Interviewer: What surface of the target does the binder cover?

Designer: The target is an anti-anti-sigma factor from an unclassified Streptomyces. The binder, an antibody Fv, covers a helix rich in acidic residues, the loop before it and a neighbouring strand. The structures are models, so every effect on binding is computed rather than measured.

Interviewer: The target sequence is MTDAPPARILRLSSTLIGPDALKITVRGELDVDSAPEFQDAVAEQLTAHAGLRSLHVDCGGLALCDSMGLSALLMVHRRTSTLGVRLHLEERPPALDRLLTVTGTLEHLTAPPVPPRLPLH

The starting heavy (VH) and light (VL) chains are VH: EVKLVESGGGLVQPGGSLSLSCAASGFTFSDMYMTWVRQPPGKALEWLALIRSEANGDTTEYSASVKGRFTISRDNSQSILYLQMNALRAEDSATYYCTRFSLLESKYDYWGQGTTLTVSS VL: DIQMTQSPASLSVSVGETVTITCRATKNIRKRLAWYQQKQGRSPQLLVYAADELADGVPSRFSGSGSGTQFSLRINSLQSEDFGNYYCQHRSYLRATFGGGTKLEIK

Backbone model:
């Protein structure tokens, strides 16, 4: 019954870290109440920064991620994949790594893209 | 400076219709979520409707009390928020405020001065 | 469906006094609570968000506290401009719920 540190509302910030790379910093809780906010914010940033090659989500300030939070990460991954944008989940807290491992989603969310194969004649 | 100015309030008979507008200046209007909130005389504030940013498709949300009767919309080229109100009832009598919602900071940060609707026979 | 109950409904106090108003939620809302000030005939102004963070330009005599279901707004050393109505607000995603308000009057 021991709880995590006091809960905080979800806070997001974004910064270009290169000409085609955007970093979104996530602080607070990603759960049923905030997951739609996270998805909306990512969609807005992807639209505002057309031509990105990578999106870096810094999870270091993430205090909670439950099953709804995981669903939001999966939806973001789907959107970035559709746009050809590589998703990076960085600074993952141990609790997030455990969630991703237990649910079998870690490799899906963190695997590098498959390199293009050489064309056959 | 950020400025929000509502207009269009007045006296309407029950069953009537009225359109409110909110002129916005001092910020990039199309980047922001916009919200209508009302306050009946001497009573508490009531959230009514929200419209998302252009990047999130100008999609809408409504409270149960007004869904089907009220329509929120926006003209992003002129920076004007609208509330079309149909099938008005006496309990719709209130001061109506527009307010700006910052998605990344997760707060309502600016409010207009309000415009007053009275519904009576 | 979350309801917010404010207390007291009204207070009659003098300039220089310290007051605390409270807001109770019907279920755990963590720190998803804001406080607004509304002076007579004016629009609401944000005072506190995330339960305990002061909005820009708000005097330090205001402070918010609480988490879960119980929240407080404290106003130290009341000034004449502090009289008016105070509302708490919870927001879940895009939908907001306001408390019933607390009227702060000069004694």
């Amino acid at each position: 019954m021991t709880d995590a540190p006091p809960a905080r509302i979800l806070r997001l910030s974004s910064t270009l870290i290169g000409p085609d790379a955007l970093k979104i910093t996530v602080r607070g809780e990603l759960d049923v109440d905030s997951a739609p906010e996270f998805q909306d914010a990512v969609a807005e940033q992807l639209t505002a920064h057309a031509g990105l090659r990578s999106l870096h989500v810094d999870c270091g300030g993430l205090a909670l991620c439950d099953s709804m939070g995981l669903s939001a990460l999966l939806m973001v991954h789907r959107r970035t994949s559709t746009l050809g944008v590589r998703l990076h989940l960085e600074e993952r807290p141990p609790a997030l790594d455990r969630l991703l491992t237990v649910t079998g989603t870690l490799e899906h969310l963190t695997a590098p893209p498959v390199p293009p194969r050489l064309p056959l004649h | 400076e950020v400025k929000l100015v509502e207009s269009g309030g007045g006296l309407v008979q029950p069953g009537g219709s009225l359109s409110l507008s909110c002129a916005a200046s001092g910020f990039t209007f199309s980047d922001m979520y916009m919200t209508w909130v009302r306050q009946p005389p001497g009573k508490a504030l009531e959230w009514l409707a929200l419209i998302r940013s252009e990047a999130n498709g100008d999609t809408t949300e409504y409270s149960a009390s007004v869904k089907g009767r009220f329509t929120i919309s926006r003209d992003n080229s002129q920076s004007i928020l609208y509330l079309q109100m149909n099938a008005l009832r006496a309990e719709d009598s209130a001061t109506y405020y527009c307010t700006r919602f910052s998605l990344l900071e997760s707060k309502y940060d600016y409010w207009g001065q309000g415009t007053t609707l009275t519904v009576s026979s | 469906d979350i309801q917010m109950t404010q207390s007291p409904a009204s207070l009659s106090v003098s300039v220089g006094e310290t007051v605390t108003i409270t807001c109770r939620a019907t279920k755990n809302i963590r720190k998803r609570l804001a406080w607004y000030q509304q002076k007579q005939g004016r629009s609401p102004q944000l005072l506190v968000y995330a339960a305990d963070e002061l909005a820009d330009g708000v005097p330090s005599r205001f402070s918010g506290s609480g988490s879960g279901t119980q929240f407080s707004l404290r106003i130290n050393s009341l000034q004449s401009e502090d009289f008016g109505n105070y509302y708490c607000q919870h927001r879940s995603y895009l939908r907001a719920t306001f408390g019933g308000g607390t009227k702060l009057e000069i004694k």

How are residues named?

Designer: Numbering is sequential along each chain. Binder residues are marked heavy or light, and the rest belong to the target.

Interviewer: The first candidate changes light lysine 31 to glutamate and light tyrosine 93 to phenylalanine. What happens?

Designer: Predicted binding is stronger. In CDR-L3, light Phe93 still rests against Pro36, Glu37 and Asp40, though without the hydroxyl that bonded to Asp40. In CDR-L1, light Glu31 brushes Ala7 and Ile9 as lysine did, and now Arg8, whose charge may suit it. Neither mutation can be credited alone, and both enter the current lead.

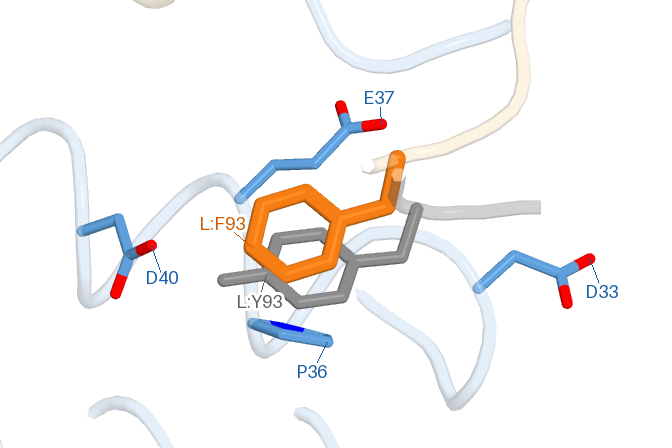
Light tyrosine 93 to phenylalanine by target Pro36, Glu37 and Asp40, with the old side chain gray, the new orange and target residues blue. Dashes in these pictures mark polar contacts in a single prediction; the text goes by what most predictions agree on, which may be fewer bonds.

Interviewer: What about heavy asparagine 56 to tyrosine, in CDR-H2?

Designer: Predicted affinity falls sharply. Asparagine hydrogen-bonds to the Asp40 backbone and to Glu44. Tyrosine bonds to Gln39 and Asp40 instead, and heavy Ser53 also loses Glu44. The ring probably disturbs the loop's fit against the helix.

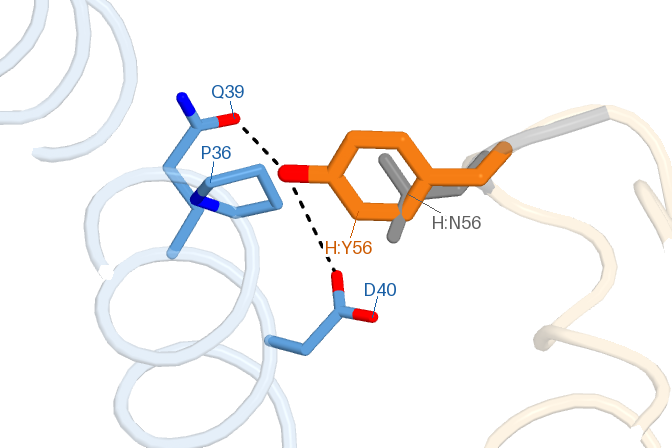
Heavy asparagine 56 to tyrosine near target Gln39 and Asp40, with the old binder laid onto the new pose.

Interviewer: And its neighbour, heavy alanine 55 to arginine?

Designer: That is a large predicted loss. Alanine lies against Glu44 and Thr47, while the arginine candidate has no reliable modelled placement. There may be too little room, however attractive a positive charge looks here.

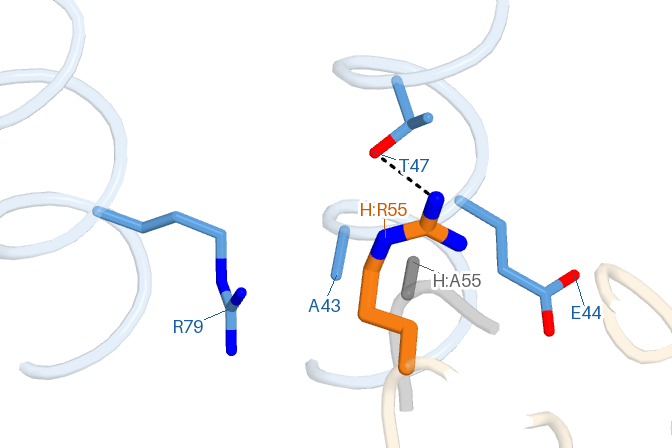
Heavy alanine 55 to arginine near target Glu44 and Thr47.

Interviewer: How does heavy arginine 52 to serine fare?

Designer: Computed binding is about unchanged. This CDR-H2 arginine forms a salt bridge with Asp40, and serine makes no lasting contact, so the bridge appears dispensable. The current lead keeps arginine.

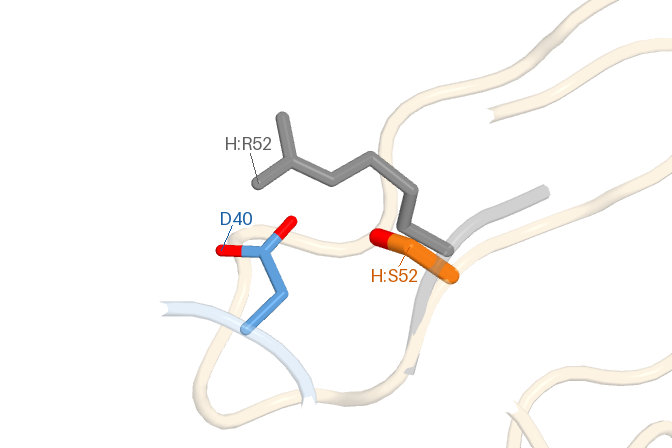
Heavy arginine 52 to serine beside target Asp40.

Interviewer: Suppose we pair heavy tyrosine 33 to leucine with light arginine 30 to leucine?

Designer: The modelled interaction gets much weaker. In CDR-H1, heavy Leu33 gives up tyrosine's hydrogen bond and packing with Asp40, and only grazes Glu44. In CDR-L1, light Leu30 trades salt bridges to the target's Glu29, Asp31 and Asp33 for contact with Pro6, Ala7 and Ile9. Either loss could be responsible.

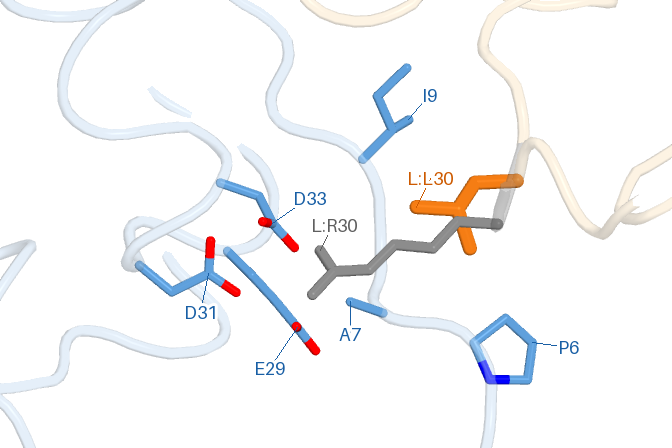
Light arginine 30 to leucine among target Ile9, Glu29, Asp31 and Asp33.

Interviewer: What of heavy leucine 104 to tryptophan with light glutamate 31 to tyrosine?

Designer: Computed binding goes down. In CDR-H3, heavy Leu104 lies on the strand at Leu12, Ser13 and Ser14. Tryptophan keeps those contacts, reaches Ala41 and Gln45, and gains a backbone hydrogen bond with Leu12. Light Tyr31 bonds to Glu29 and the Arg8 backbone. These added contacts don't explain the loss.

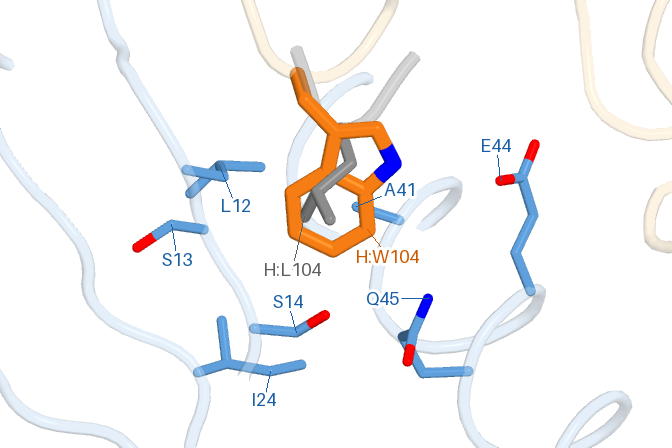
Heavy leucine 104 to tryptophan between target Leu12, Ser14, Ala41 and Gln45.

Interviewer: And light glutamate 31 to tyrosine alone?

Designer: Predicted binding is again weaker, so tyrosine could account for the pair's result. It makes the same new bonds, but heavy Asn56 loses Glu44, and heavy Leu104 loses Ser13 and Ser14. A closer fit here may come at the heavy chain's expense.

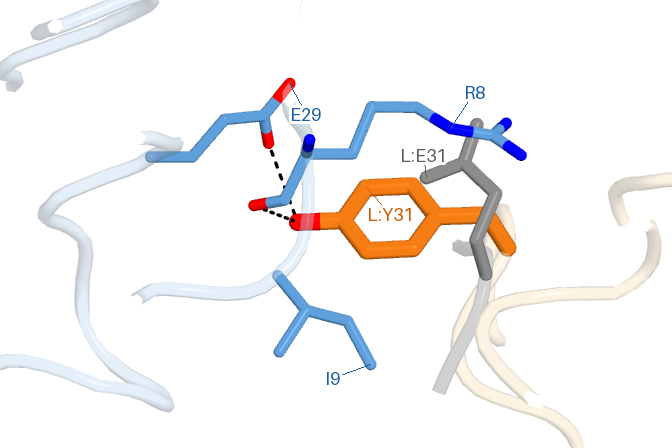
Light glutamate 31 to tyrosine by target Arg8, Ile9 and Glu29, with the old binder laid onto the new pose.

Interviewer: What does heavy leucine 104 to tyrosine do?

Designer: Computed binding drops a long way. Tyrosine keeps Leu12 but leaves Ser13 and Ser14, hydrogen-bonding to Gln45 and the Ala41 backbone. Heavy Asn56 also loses Glu44. The new bonds apparently cannot replace leucine's fit along the strand.

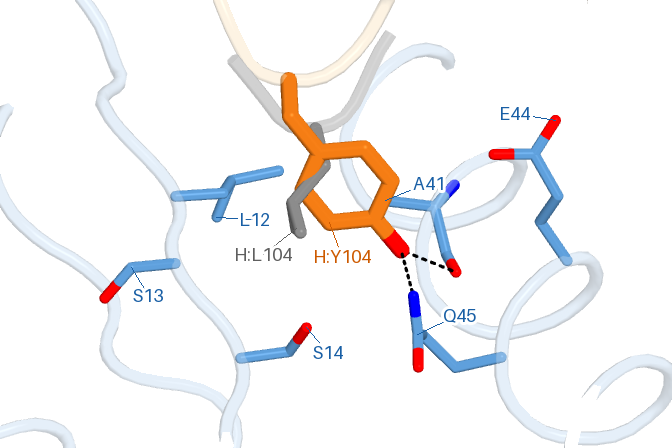
Heavy leucine 104 to tyrosine near target Leu12, Ala41 and Gln45.

Interviewer: How about heavy leucine 104 to serine, with light asparagine 28 to phenylalanine?

Designer: Predicted affinity falls steeply. Heavy Ser104 has no stable hold on the target, and light position 28, in CDR-L1, has none before or after. Lost strand packing is the likelier cause, though the mutations aren't separated.

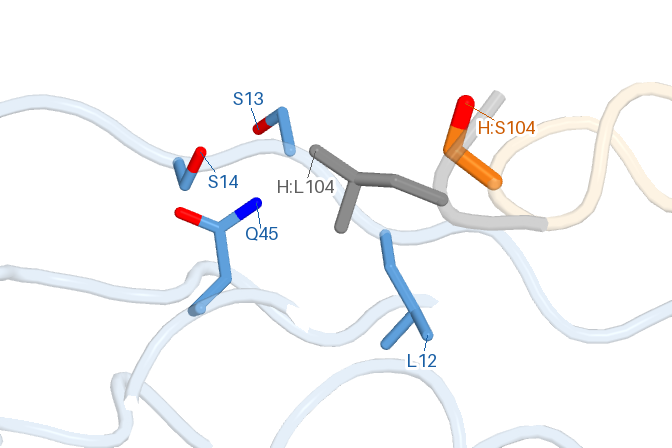
Heavy leucine 104 to serine facing target Leu12, Ser13 and Ser14.

Interviewer: What follows from heavy asparagine 56 to serine?

Designer: A large predicted loss. Serine only skims Glu44, and the hydrogen bonds to it and to Asp40 disappear. Since tyrosine also fares poorly, asparagine's length and amide group seem well matched to this spot.

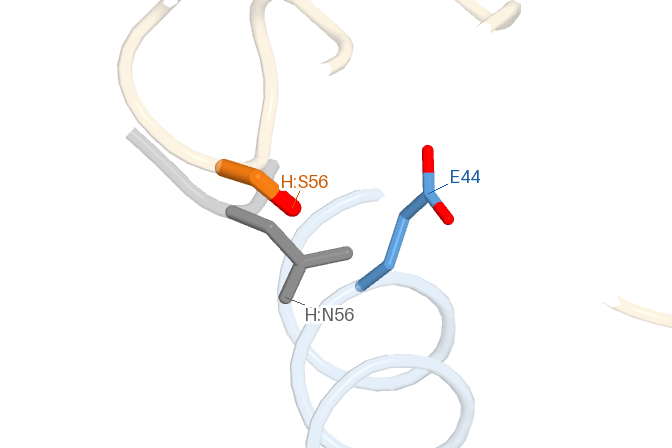
Heavy asparagine 56 to serine near target Glu44, with the old binder laid onto the new pose.

Interviewer: And heavy tyrosine 33 to tryptophan?

Designer: Predicted affinity rises. The ring still lies against Asp40, but the hydrogen bond moves from Asp40 to Glu44. The indole plausibly combines a broad face with a well-placed donor. This candidate becomes the current lead.

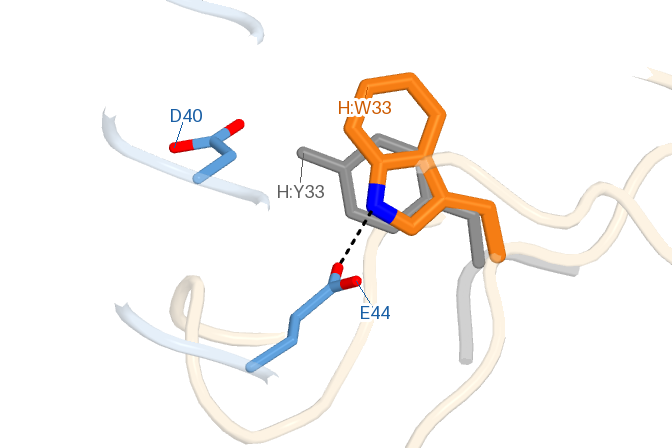
Heavy tyrosine 33 to tryptophan beside target Asp40 and Glu44.

Interviewer: What about heavy serine 53 to aspartate, plus light arginine 30 to asparagine?

Designer: Predicted binding is far weaker. No trustworthy pose emerges, so the new contacts are unknown. Aspartate would put a negative charge where heavy Ser53 bonds to Glu44, and asparagine removes the positive charge facing the acidic loop. Either could hurt.

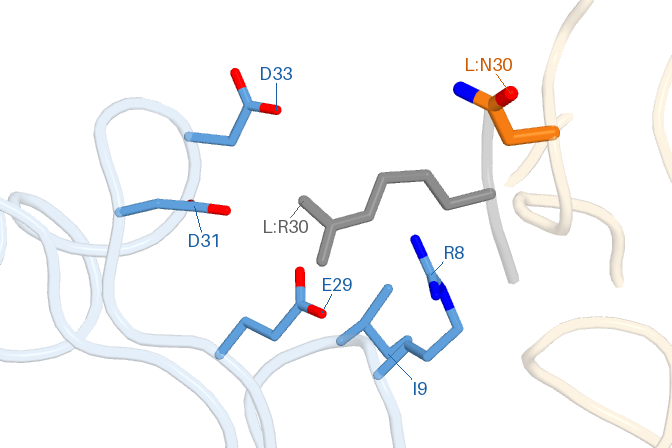
Light arginine 30 to asparagine near target Glu29, Asp31 and Asp33, with the candidate laid onto the earlier pose.

Interviewer: How does light glutamate 31 to leucine compare?

Designer: Computed binding goes far down. Glutamate sits against Arg8 and Ile9 in the current lead, whereas the leucine candidate can't be placed with confidence. Together with tyrosine, this suggests that a negative charge near Arg8 helps.

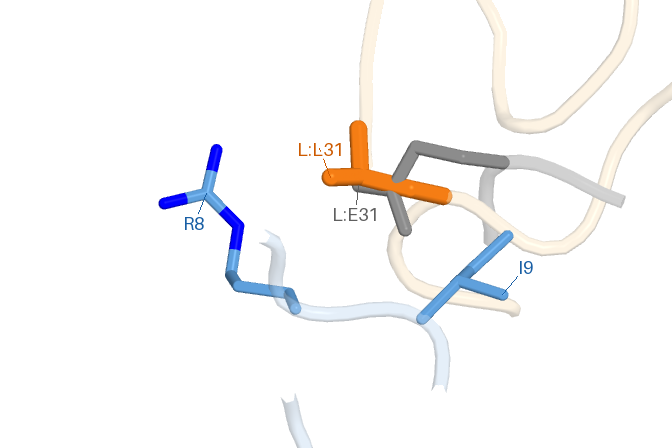
Light glutamate 31 to leucine beside target Arg8 and Ile9.

Interviewer: What happens with heavy aspartate 31 to asparagine and light arginine 30 to lysine?

Designer: The modelled interaction gets stronger. Light Lys30 keeps the salt bridges and the Ile9 contact, losing only a bond to the Arg8 backbone. In CDR-H1, heavy Asn31 grazes Glu44 and Ala48 as aspartate did, but may ease repulsion from Glu44. Heavy Leu103 also gains contact with Glu44. The credit can't be divided, and both join the current lead.

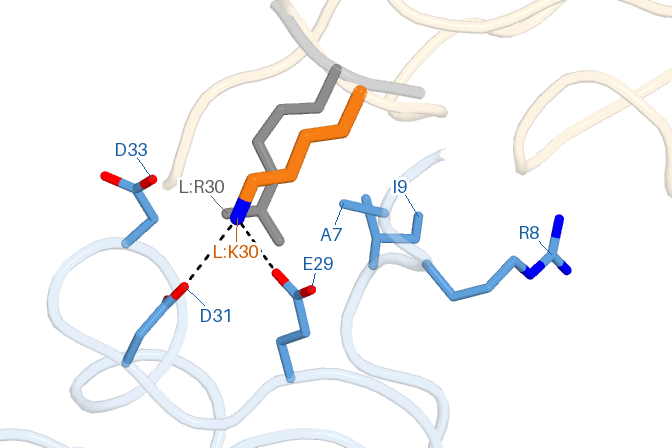
Light arginine 30 to lysine by target Ile9, Glu29, Asp31 and Asp33.

Interviewer: And heavy tryptophan 33 to tyrosine, with heavy arginine 52 to lysine?

Designer: Predicted affinity holds roughly level. Tyrosine regains its bond to Asp40, and lysine preserves the salt bridge there, while light Lys30 loses its bridge to the target's Asp33. Tryptophan's advantage may depend on its neighbours. The current lead stays.

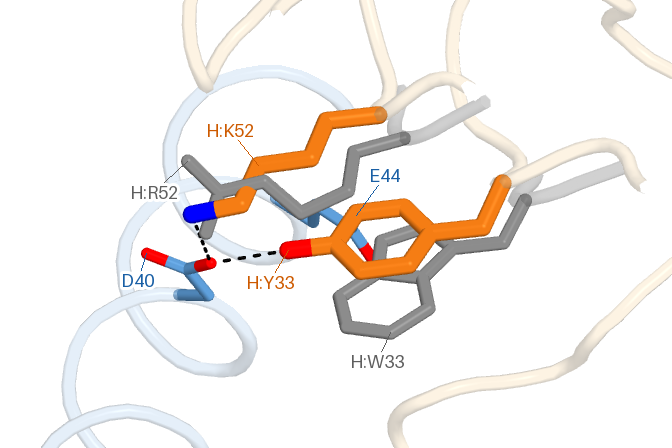
Heavy tryptophan 33 to tyrosine and heavy arginine 52 to lysine near target Asp40 and Glu44.

Interviewer: What about heavy leucine 104 to isoleucine with light glutamate 31 to leucine?

Designer: That gives a predicted loss. Isoleucine touches the same residues as leucine, which now include Gln45, while light Leu31 exchanges Arg8 for Ala7. Given its earlier result, light Leu31 is the likelier cause, but isoleucine isn't tested alone.

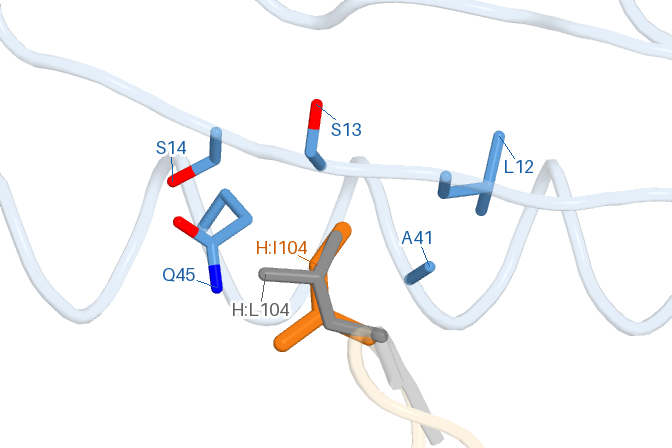
Heavy leucine 104 to isoleucine by target Leu12, Ser13, Ser14 and Gln45.

Interviewer: Which design is best overall?

Designer: The one with heavy Asn31 and Trp33 and light Lys30, Glu31 and Phe93. Its predicted binding is far stronger than the start's, and its interface is modelled with confidence.

Its sequences are VH: EVKLVESGGGLVQPGGSLSLSCAASGFTFSNMWMTWVRQPPGKALEWLALIRSEANGDTTEYSASVKGRFTISRDNSQSILYLQMNALRAEDSATYYCTRFSLLESKYDYWGQGTTLTVSS VL: DIQMTQSPASLSVSVGETVTITCRATKNIKERLAWYQQKQGRSPQLLVYAADELADGVPSRFSGSGSGTQFSLRINSLQSEDFGNYYCQHRSFLRATFGGGTKLEIK

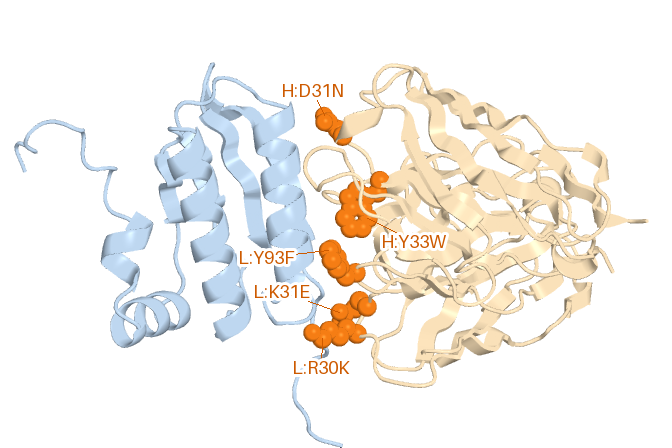
The final complex, with the target pale blue, the binder pale orange and side chains that differ from the start as orange spheres.

Interviewer: So what does this target want from a binder?

Designer: Along the helix at Asp40 and Glu44, the predictions favor an aromatic hydrogen-bond donor at heavy 33, small residues at heavy 53 and 55, and asparagine at heavy 56. Heavy 52 is tolerant. Light Phe93 and heavy Leu103 cover Glu37 and Asp40, and light Arg32 and Arg91 pair with Glu37, though of these only light 93 is varied.

Along the strand, they favor leucine at heavy 104. Charges should be complementary: positive at light 30 for the acidic loop, and negative near Arg8 and Arg11, as light Glu31, Asp52 and Glu53 provide. Avoid bulk at heavy 55 and 56, shortening heavy 56, tyrosine at heavy 104, and uncharged replacements at light 30 or 31. Extra contacts alone don't ensure a predicted gain.